# A nanobody interface with a cyclophilin-like domain

The starting design is a nanobody (VHH) modelled against a cyclophilin-like domain-containing protein from Sphingobacterium.

Target sequence: MKLKITKGDKVITAILYENPTTKDFIAQLPLNVDMEDFAGKEKIFYPPKKLSTTERKAVSDPKIGDINVYAPWGNIAIFYGSYSGSRDLIRIGKITEGMDVINVTGTVKNVYFELLEQ

Starting nanobody: QVQLQESGGGLVQAGGSLRLSCAVSGSLSGLLAVGWYRQAPGKQREFVASIATDGYTDYRDSVKGRFTISRDNAKNTVYLQMNSLKPEDTAVYYCNALVLDRSGLPRLYHYWGQGTQVTVSS

The predicted pose of the binder on its target:
């Protein structure tokens, strides 16, 4: 499954993995959200409805381009910096192109998320 | 509504130490994390450190091993212990709170203090 993320005239593409959490996210697309910065390494937001976190597994060393759900808070996190160590995450996807659009400081406003494959 | 008051800034020689305090008051509903950002003249505000309500800490890479963030829950105060200070650490340091509001569609907010100046002389 492919995800298209649009900010103004810039486009980001990602792949989405198959799991219950990703299914809950896809069911809420399309979305327009503001993404907030966390720790200078993540852009985060919440979809309108909560996501399942019952299938969570410990994830070590989240990497630049990863799209995860942080289980304790229930937010989507897109990583533009890297971490060492384990996080309580659910992998939902990975950016394949356009990472530079979100590799900026601060809030990224008016970001449009849509599924490309039906 | 969250209010943040910083203290502990000042002038220190390179290699020295300072401890910043951030007193957190007001409504703490939805609070996710408290942290520190800094801004030097002519530069963008940059992340320094944060501590989540579950105790997880994050640091900017350039301060790891020199700075330690901690929390005193009884006083609702977050501390930044800054050791081995360098002239490049000179900035206004701002306390920040990240809050989730779920009263309607979920929305994240950053709240800021007024800042405290840290100056590191060579």
């Amino acid at each position: 499954m492919k995800l298209k993320i649009t900010k103004g005239d810039k486009v980001i593409t990602a792949i989405l993995y198959e799991n219950p959490t990703t299914k809950d996210f896809i069911a809420q697309l399309p979305l327009n959200v503001d993404m907030e910065d966390f720790a200078g390494k993540e852009k985060i937001f919440y979809p309108p409805k909560k996501l399942s976190t019952t299938e969570r597994k410990a994830v070590s060393d989240p990497k630049i381009g990863d799209i995860n759900v942080y289980a304790p808070w229930g937010n989507i996190a897109i990583f533009y910096g890297s971490y060492s160590g384990s996080r309580d995450l659910i992998r939902i996807g990975k950016i394949t192109e356009g990472m530079d659009v979100i590799n900026v400081t601060g809030t990224v406003k008016n970001v449009y998320f849509e599924l490309l494959e039906q | 509504q969250v209010q943040l008051q910083e203290s502990g800034g000042g002038l220190v020689q390179a290699g020295g130490s300072l401890r910043l305090s951030c007193a957190v008051s007001g409504s703490l509903s939805g609070l996710l994390a408290v942290g520190w950002y800094r801004q030097a003249p002519g530069k963008q505000r940059e992340f320094v450190a944060s501590i989540a309500t579950d105790g997880y800490t994050d640091y900017r890479d350039s301060v790891k091993g020199r700075f330690t963030i901690s929390r005193d829950n009884a006083k609702n105060t977050v501390y930044l212990q800054m050791n081995s200070l360098k002239p490049e650490d000179t900035a206004v340091y701002y306390c920040n709170a990240l809050v989730l509001d779920r009263s309607g569609l979920p929305r994240l907010y950053h709240y800021w203090g007024q800042g405290t100046q840290v100056t590191v002389s060579s």

Numbering runs sequentially along each chain, without an antibody scheme. Leu32 in CDR1 and Ala52 in CDR2 rest against the target's Trp73. Further along CDR2, Asp54 hydrogen-bonds to target Tyr70, while Tyr56 lies against target Arg87. CDR3 covers another patch, where Leu100, Pro106 and Leu108 gather around target Tyr46 and His110 hydrogen-bonds to the backbone of target Asp37.

All structures and effects here come from computational prediction of the interface, not from measurement. Each mutant is built on and compared with the template, meaning the best design so far. Substitutions are always in the nanobody.

## CDR2 and its neighbours on the target's aromatic patch

Q: What does Y56W+L98V do to the starting design?

A: It brings a large predicted loss. In the template, Tyr56 meets target Arg87 and CDR3 Leu98 meets target Phe38. With a larger ring at one site and a shorter branch at the other, the nanobody cannot be placed reliably, so contacts cannot show which substitution is responsible.

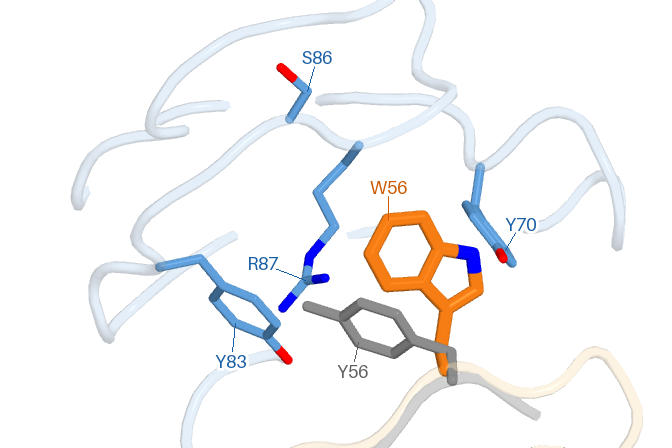
Y56W, with the old side chain in gray, the new one in orange, and target Tyr70, Tyr83, Ser86 and Arg87 in blue. In every panel, a dashed line is a polar contact in that particular model; the text counts only contacts that most of the models share.

Q: How does the CDR2 pair A52S+T53N fare?

A: It is predicted to be advantageous and becomes the template. Ser52 stays against target Trp73, as alanine does. Thr53 has no consistent partner, whereas Asn53 hydrogen-bonds to that same tryptophan. The longer reach of the amide is a plausible source of the gain, although the two substitutions are not separated.

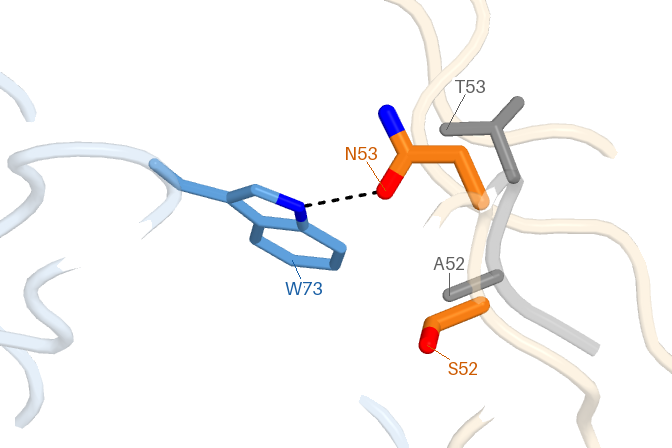
A52S+T53N beside target Trp73.

Q: What follows from D54L+L100W+P106R?

A: The modelled interface deteriorates. Leu54 touches target Pro72 but cannot make aspartate's hydrogen bond to target Tyr70. Trp100 keeps leucine's contact with target Tyr46, while Arg106 gives up proline's seat on target Tyr46 and Pro48. Nearby Leu105 also leaves target Pro48, suggesting that both CDR2 and CDR3 loosen.

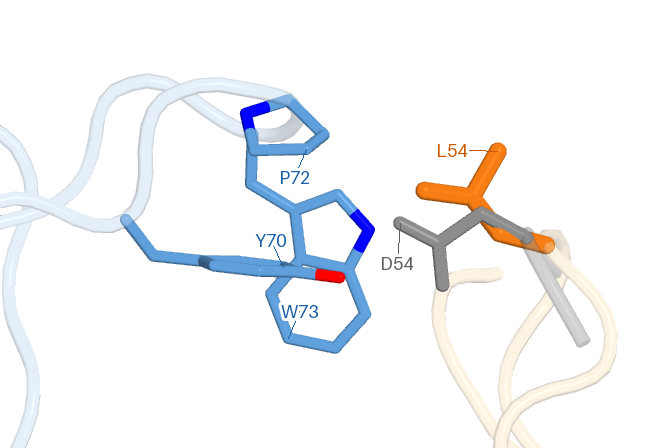
D54L near target Tyr70, Pro72 and Trp73.

Q: How does A33F+D54M+R102D compare with the template?

A: It is predicted to be severely damaging. In CDR1, Phe33 turns alanine's glancing contact with target Phe38 into a fuller one, but Met54 loses the hydrogen bond to target Tyr70. In CDR3, Asp102 removes a positive charge near target Lys50, yet finds no partner and loses arginine's contact with target Tyr46. Framework Gln44 also loses a hydrogen bond to target Thr105. The losses apparently outweigh both the added packing and a new salt bridge from Asp58 to target Lys41.

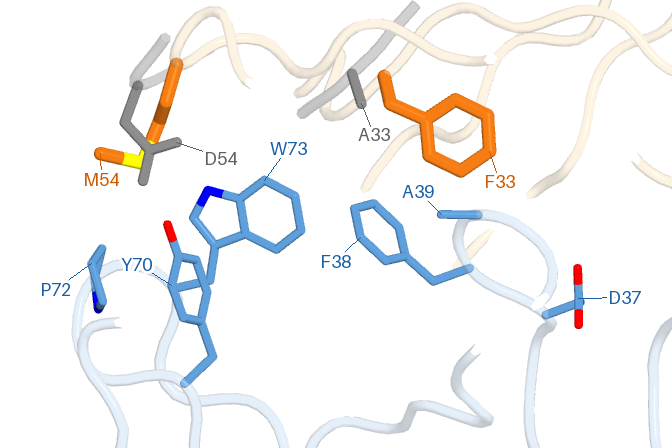
A33F+D54M with target Phe38, Tyr70, Pro72 and Trp73 among the residues drawn.

Q: What is the effect of N53L+Y59Q+L108D?

A: The mutant is expected to reduce affinity sharply, and it has no dependable binding geometry. In the template, Asn53 bonds to target Trp73, Tyr59 in CDR2 only grazes target Lys41, and Leu108 sits against target Glu36, Ile44 and Tyr46. Leucine's side chain cannot supply the hydrogen bond, and aspartate probably suits poorly a partly hydrophobic site beside a glutamate.

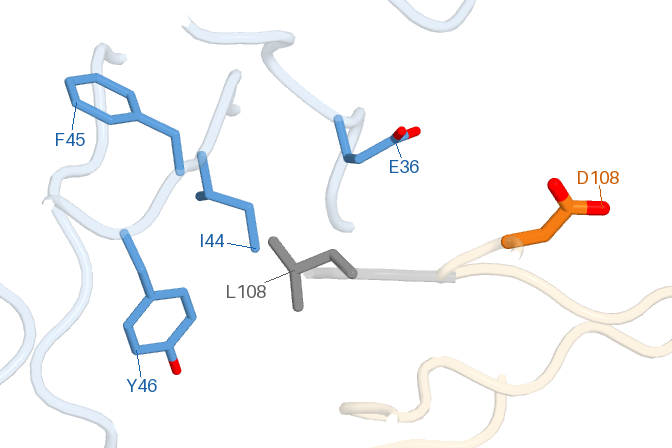
L108D laid onto the earlier design's pose, beside target Glu36, Ile44, Phe45 and Tyr46.

Q: What happens with S52A+T57I in CDR2?

A: The result is a predicted loss. Ala52 touches target Trp73 just as serine does, and Ile57 loses only threonine's faint contact with target Arg87. These small differences do not explain the outcome.

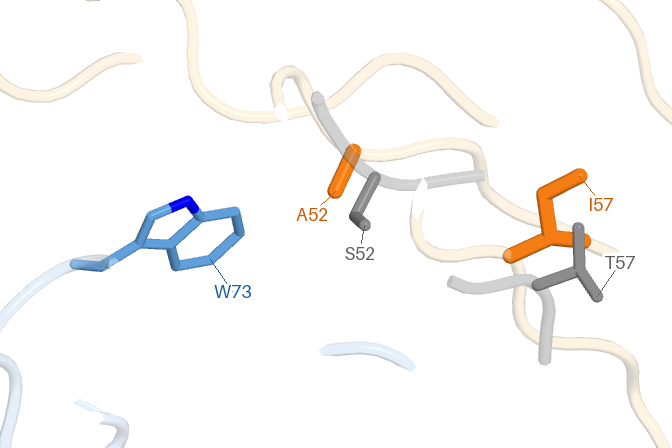
S52A+T57I shown with target Trp73.

Q: How does the interface respond to D58P+R107K?

A: The modelled interface improves, and both substitutions are carried forward. In the template, Asp58 touches target Tyr83 and forms a salt bridge with target Arg87. Pro58 instead lays its nonpolar ring against target Phe38 and Ala39. Tyr56 gains contact with target Phe38 and a hydrogen bond to target Arg87, while Ala33 settles against target Trp73.

Framework Phe47 and CDR3 Arg102 each lose some contact, but closer packing around CDR2 seems to compensate. Position 107 has no regular partner with either side chain, so proline is the likelier, though unproven, contributor.

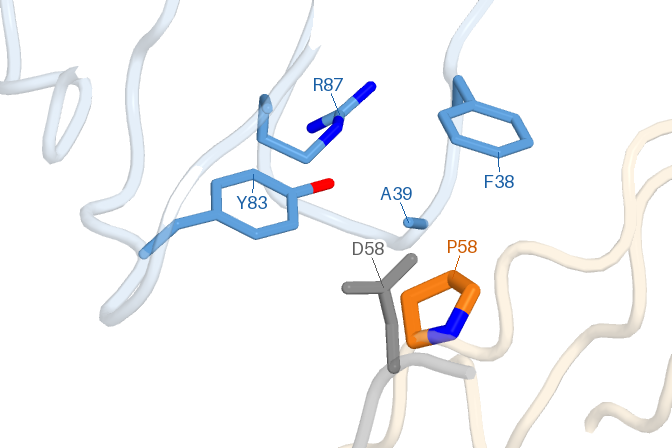
D58P among target Phe38, Ala39, Tyr83 and Arg87.

## CDR3 along the target's strands, with accompanying loop positions

Q: What does N53V+P106M+L108Y do?

A: It is predicted to be highly damaging, leaving the nanobody without a trustworthy placement. Valine lacks the amide that bonds to target Trp73. Flexible methionine replaces the rigid proline on target Tyr46 and Pro48, and tyrosine may be too bulky for leucine's site on target Glu36, Ile44 and Tyr46. Any of these could contribute.

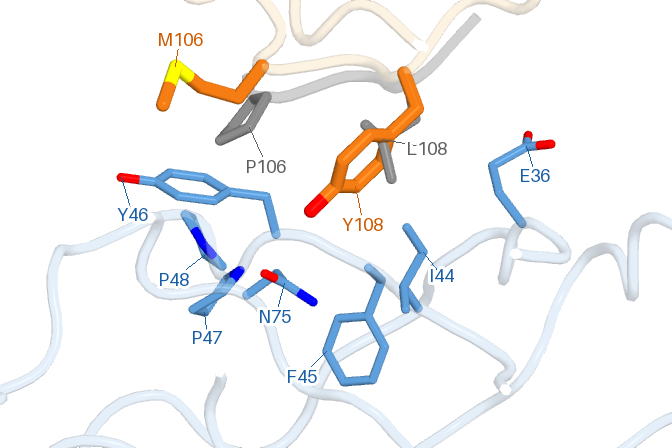
P106M+L108Y near target Glu36, Ile44, Tyr46 and Pro48.

Q: What is the outcome of A33V+L100N+R102N?

A: The modelled interface deteriorates markedly. Val33 keeps alanine's contact with target Trp73 and adds target Phe38. Asn100 still meets target Tyr46, but offers the ring a polar amide in place of leucine, and Asn102 loses arginine's contact with target Lys50. Elsewhere, Gln44 and Tyr56 lose their hydrogen bonds to the target, and Pro58 leaves target Phe38. The disturbance appears to spread beyond the substituted sites.

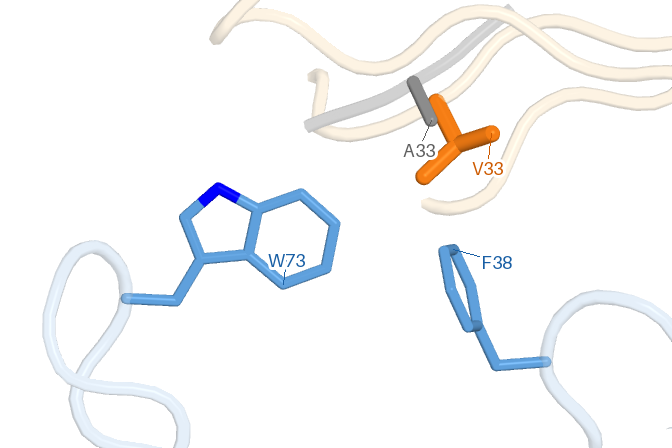
A33V next to target Phe38 and Trp73.

Q: How does S50Y+L108G fare?

A: There is a large predicted loss, and the mutant's position on the target is uncertain. Ser50 in CDR2 only brushes target Phe38, and a tyrosine there may crowd the interface. Gly108 removes the side chain that covers target Glu36, Ile44 and Tyr46, and may also make CDR3 more flexible.

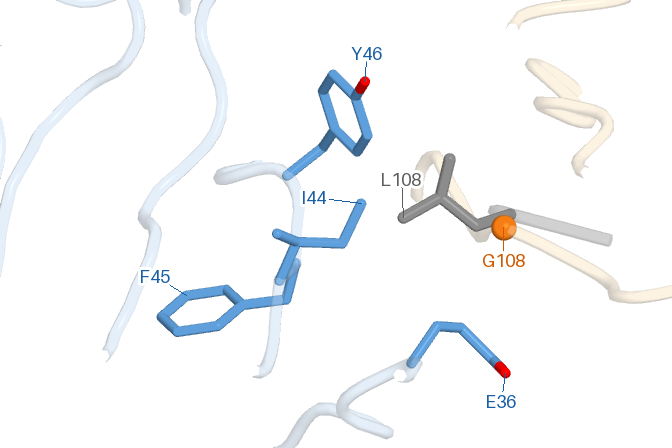
L108G opposite target Glu36, Ile44, Phe45 and Tyr46.

Q: What comes of S52G+T57I+H110R?

A: This mutant is expected to enhance affinity and becomes the template. Arg110 keeps histidine's hydrogen bond to the backbone of target Asp37, and adds packing and a salt bridge with target Glu36. Gly52 retains only a trace of serine's contact with target Trp73, and position 57 stays unengaged. A long, positive side chain reaching an acidic partner is the clearest explanation, although H110R is not tested alone.

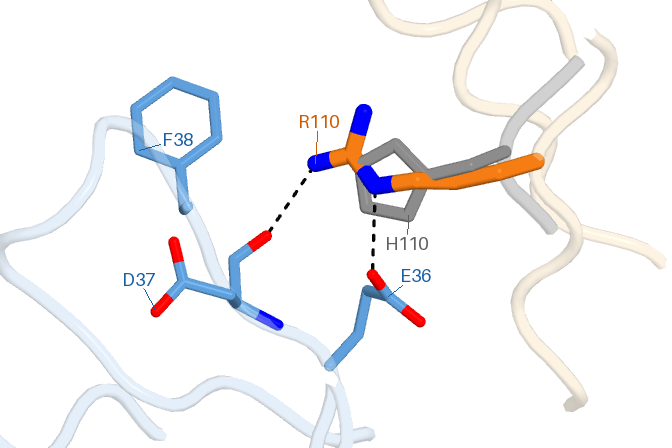
H110R beside target Glu36, Asp37 and Phe38.

## Polar contacts at the target's Tyr70 and Glu36

Q: What does D54N+Y56W+R102Y change?

A: It is expected to reduce affinity. Asn54 keeps the hydrogen bond to target Tyr70 and the contact with target Pro72, but loses aspartate's packing against target Tyr70 and Trp73. Trp56 adds those two rings to tyrosine's partners, while Leu98 leaves target Trp73. Tyr102 touches target Lys50 without arginine's like charge. The larger ring at 56 may displace its neighbours, so broader contact at one position need not help the whole.

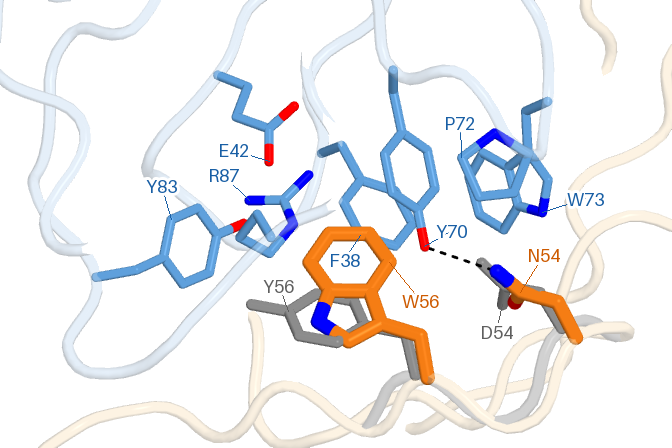
D54N+Y56W amid target Phe38, Tyr70, Pro72, Trp73, Tyr83 and Arg87.

Q: What happens when G52A+I57T+R110H restores the starting residues at these positions?

A: The combination is predicted to be damaging. His110 still touches target Glu36 and bonds to the backbone of target Asp37, but the salt bridge is gone. Ala52 meets target Trp73 more fully than glycine, Thr57 remains unengaged, and Asp54 loses packing against target Tyr70 and Pro72. This supports a role for the charge pair, while leaving open a contribution from CDR2.

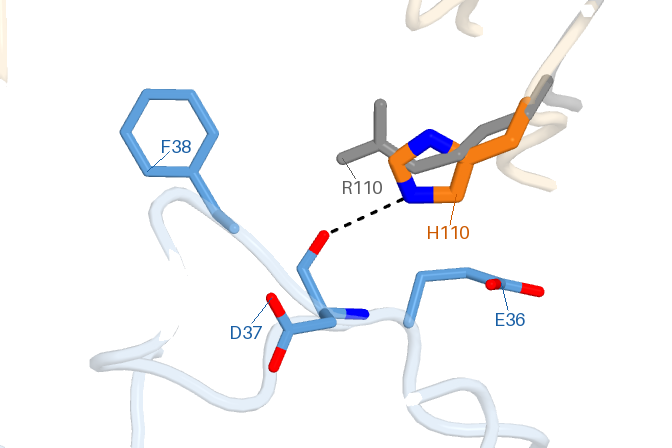
R110H with target Glu36, Asp37 and Phe38.

Q: How does L32I+D54E compare?

A: It gives a predicted loss. Ile32 stays against target Trp73, and Glu54 keeps aspartate's contacts while adding a hydrogen bond to that tryptophan. Leu98, however, loses touch with the same ring. The contacts offer no clear explanation, though these similar side chains may subtly alter the fit.

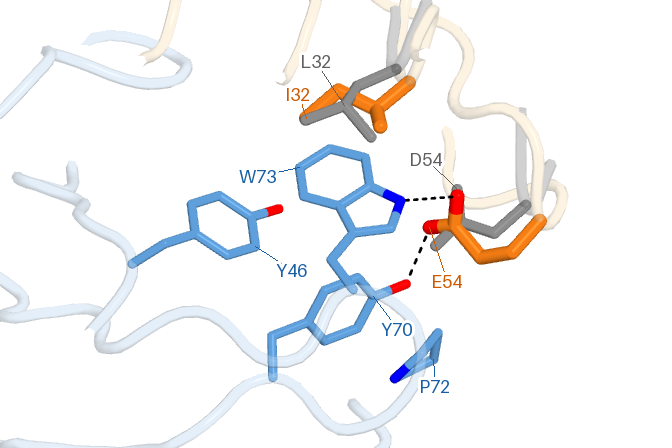
L32I+D54E near target Tyr46, Tyr70, Pro72 and Trp73.

## CDR3 at the target's Tyr46 to Lys50 loop

Q: What is the effect of N53Y+P106E+L108M?

A: The modelled interface deteriorates greatly. Tyr53 loses the hydrogen bond to target Trp73, and Glu106 merely skims target Tyr46 and Pro47, where proline rests on target Tyr46 and Pro48. Met108 keeps leucine's partners and adds target Phe45, so positions 53 and 106 are the more obvious suspects. The nanobody's Asp54, Leu98 and Arg102 also lose contacts.

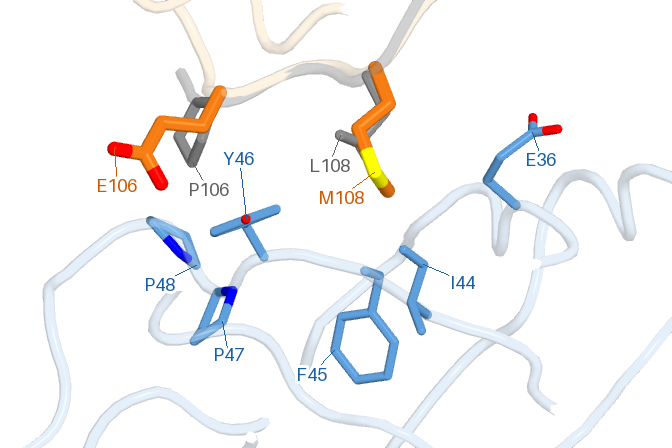
P106E+L108M alongside target Glu36 and Ile44 through Pro48.

Q: What does R102K+L105F+P106A do within CDR3?

A: It is expected to reduce affinity. Lys102 loses arginine's contact with target Lys50, Phe105 reaches target Pro48 less well than leucine, and Ala106 keeps target Tyr46 but loses target Pro48. Framework Tyr37 gains a hydrogen bond to target Asp37, and Lys107 gains a salt bridge with target Asp34. These apparently fail to offset the looser packing on the target's loop.

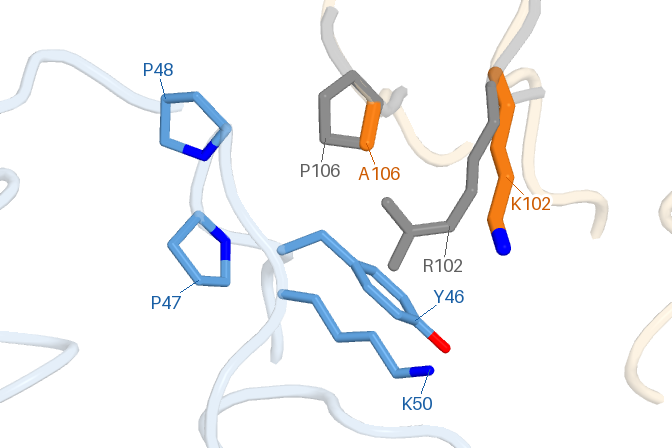
R102K+P106A beside target Tyr46, Pro47, Pro48 and Lys50.

## The whole interface

The best design is the template produced by S52G+T57I+H110R. Relative to the start it carries A52G+T53N+T57I+D58P+R107K+H110R, giving a large predicted gain and a confidently modelled interface.

Final nanobody: QVQLQESGGGLVQAGGSLRLSCAVSGSLSGLLAVGWYRQAPGKQREFVASIGNDGYIPYRDSVKGRFTISRDNAKNTVYLQMNSLKPEDTAVYYCNALVLDRSGLPKLYRYWGQGTQVTVSS

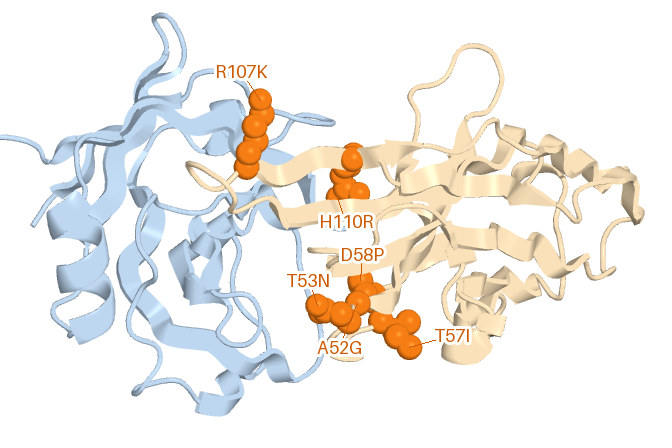
The final complex, with the target in pale blue, the nanobody in pale orange, and side chains that differ from the start as orange spheres.

On the target's aromatic patch, the predictions favor compact polar groups surrounded by nonpolar packing. Asn53 and Asp54 hydrogen-bond to target Trp73 and Tyr70 respectively, while Leu32, Ala33 and Leu98 flank the tryptophan and position 52 stays small. Tyr56 spans target Phe38, Tyr83 and Arg87, and Pro58 covers target Phe38 and Ala39. Framework Asp61 adds a salt bridge with target Lys41.

In CDR3, they favor leucines at 100, 105 and 108 and proline at 106 over target Ile44, Tyr46 and Pro48, with a positive Arg110 reaching target Glu36. Positions 57 and 107 have no evident direct role.

The predictions argue against hydrophobic replacements at 53 or 54, tryptophan at 56, and replacing Pro106 or Leu108. No mutant that replaces Arg102 comes out ahead, despite its closeness to the target's positive Lys50. Because every mutant combines substitutions, these preferences are inferences about each position rather than isolated effects.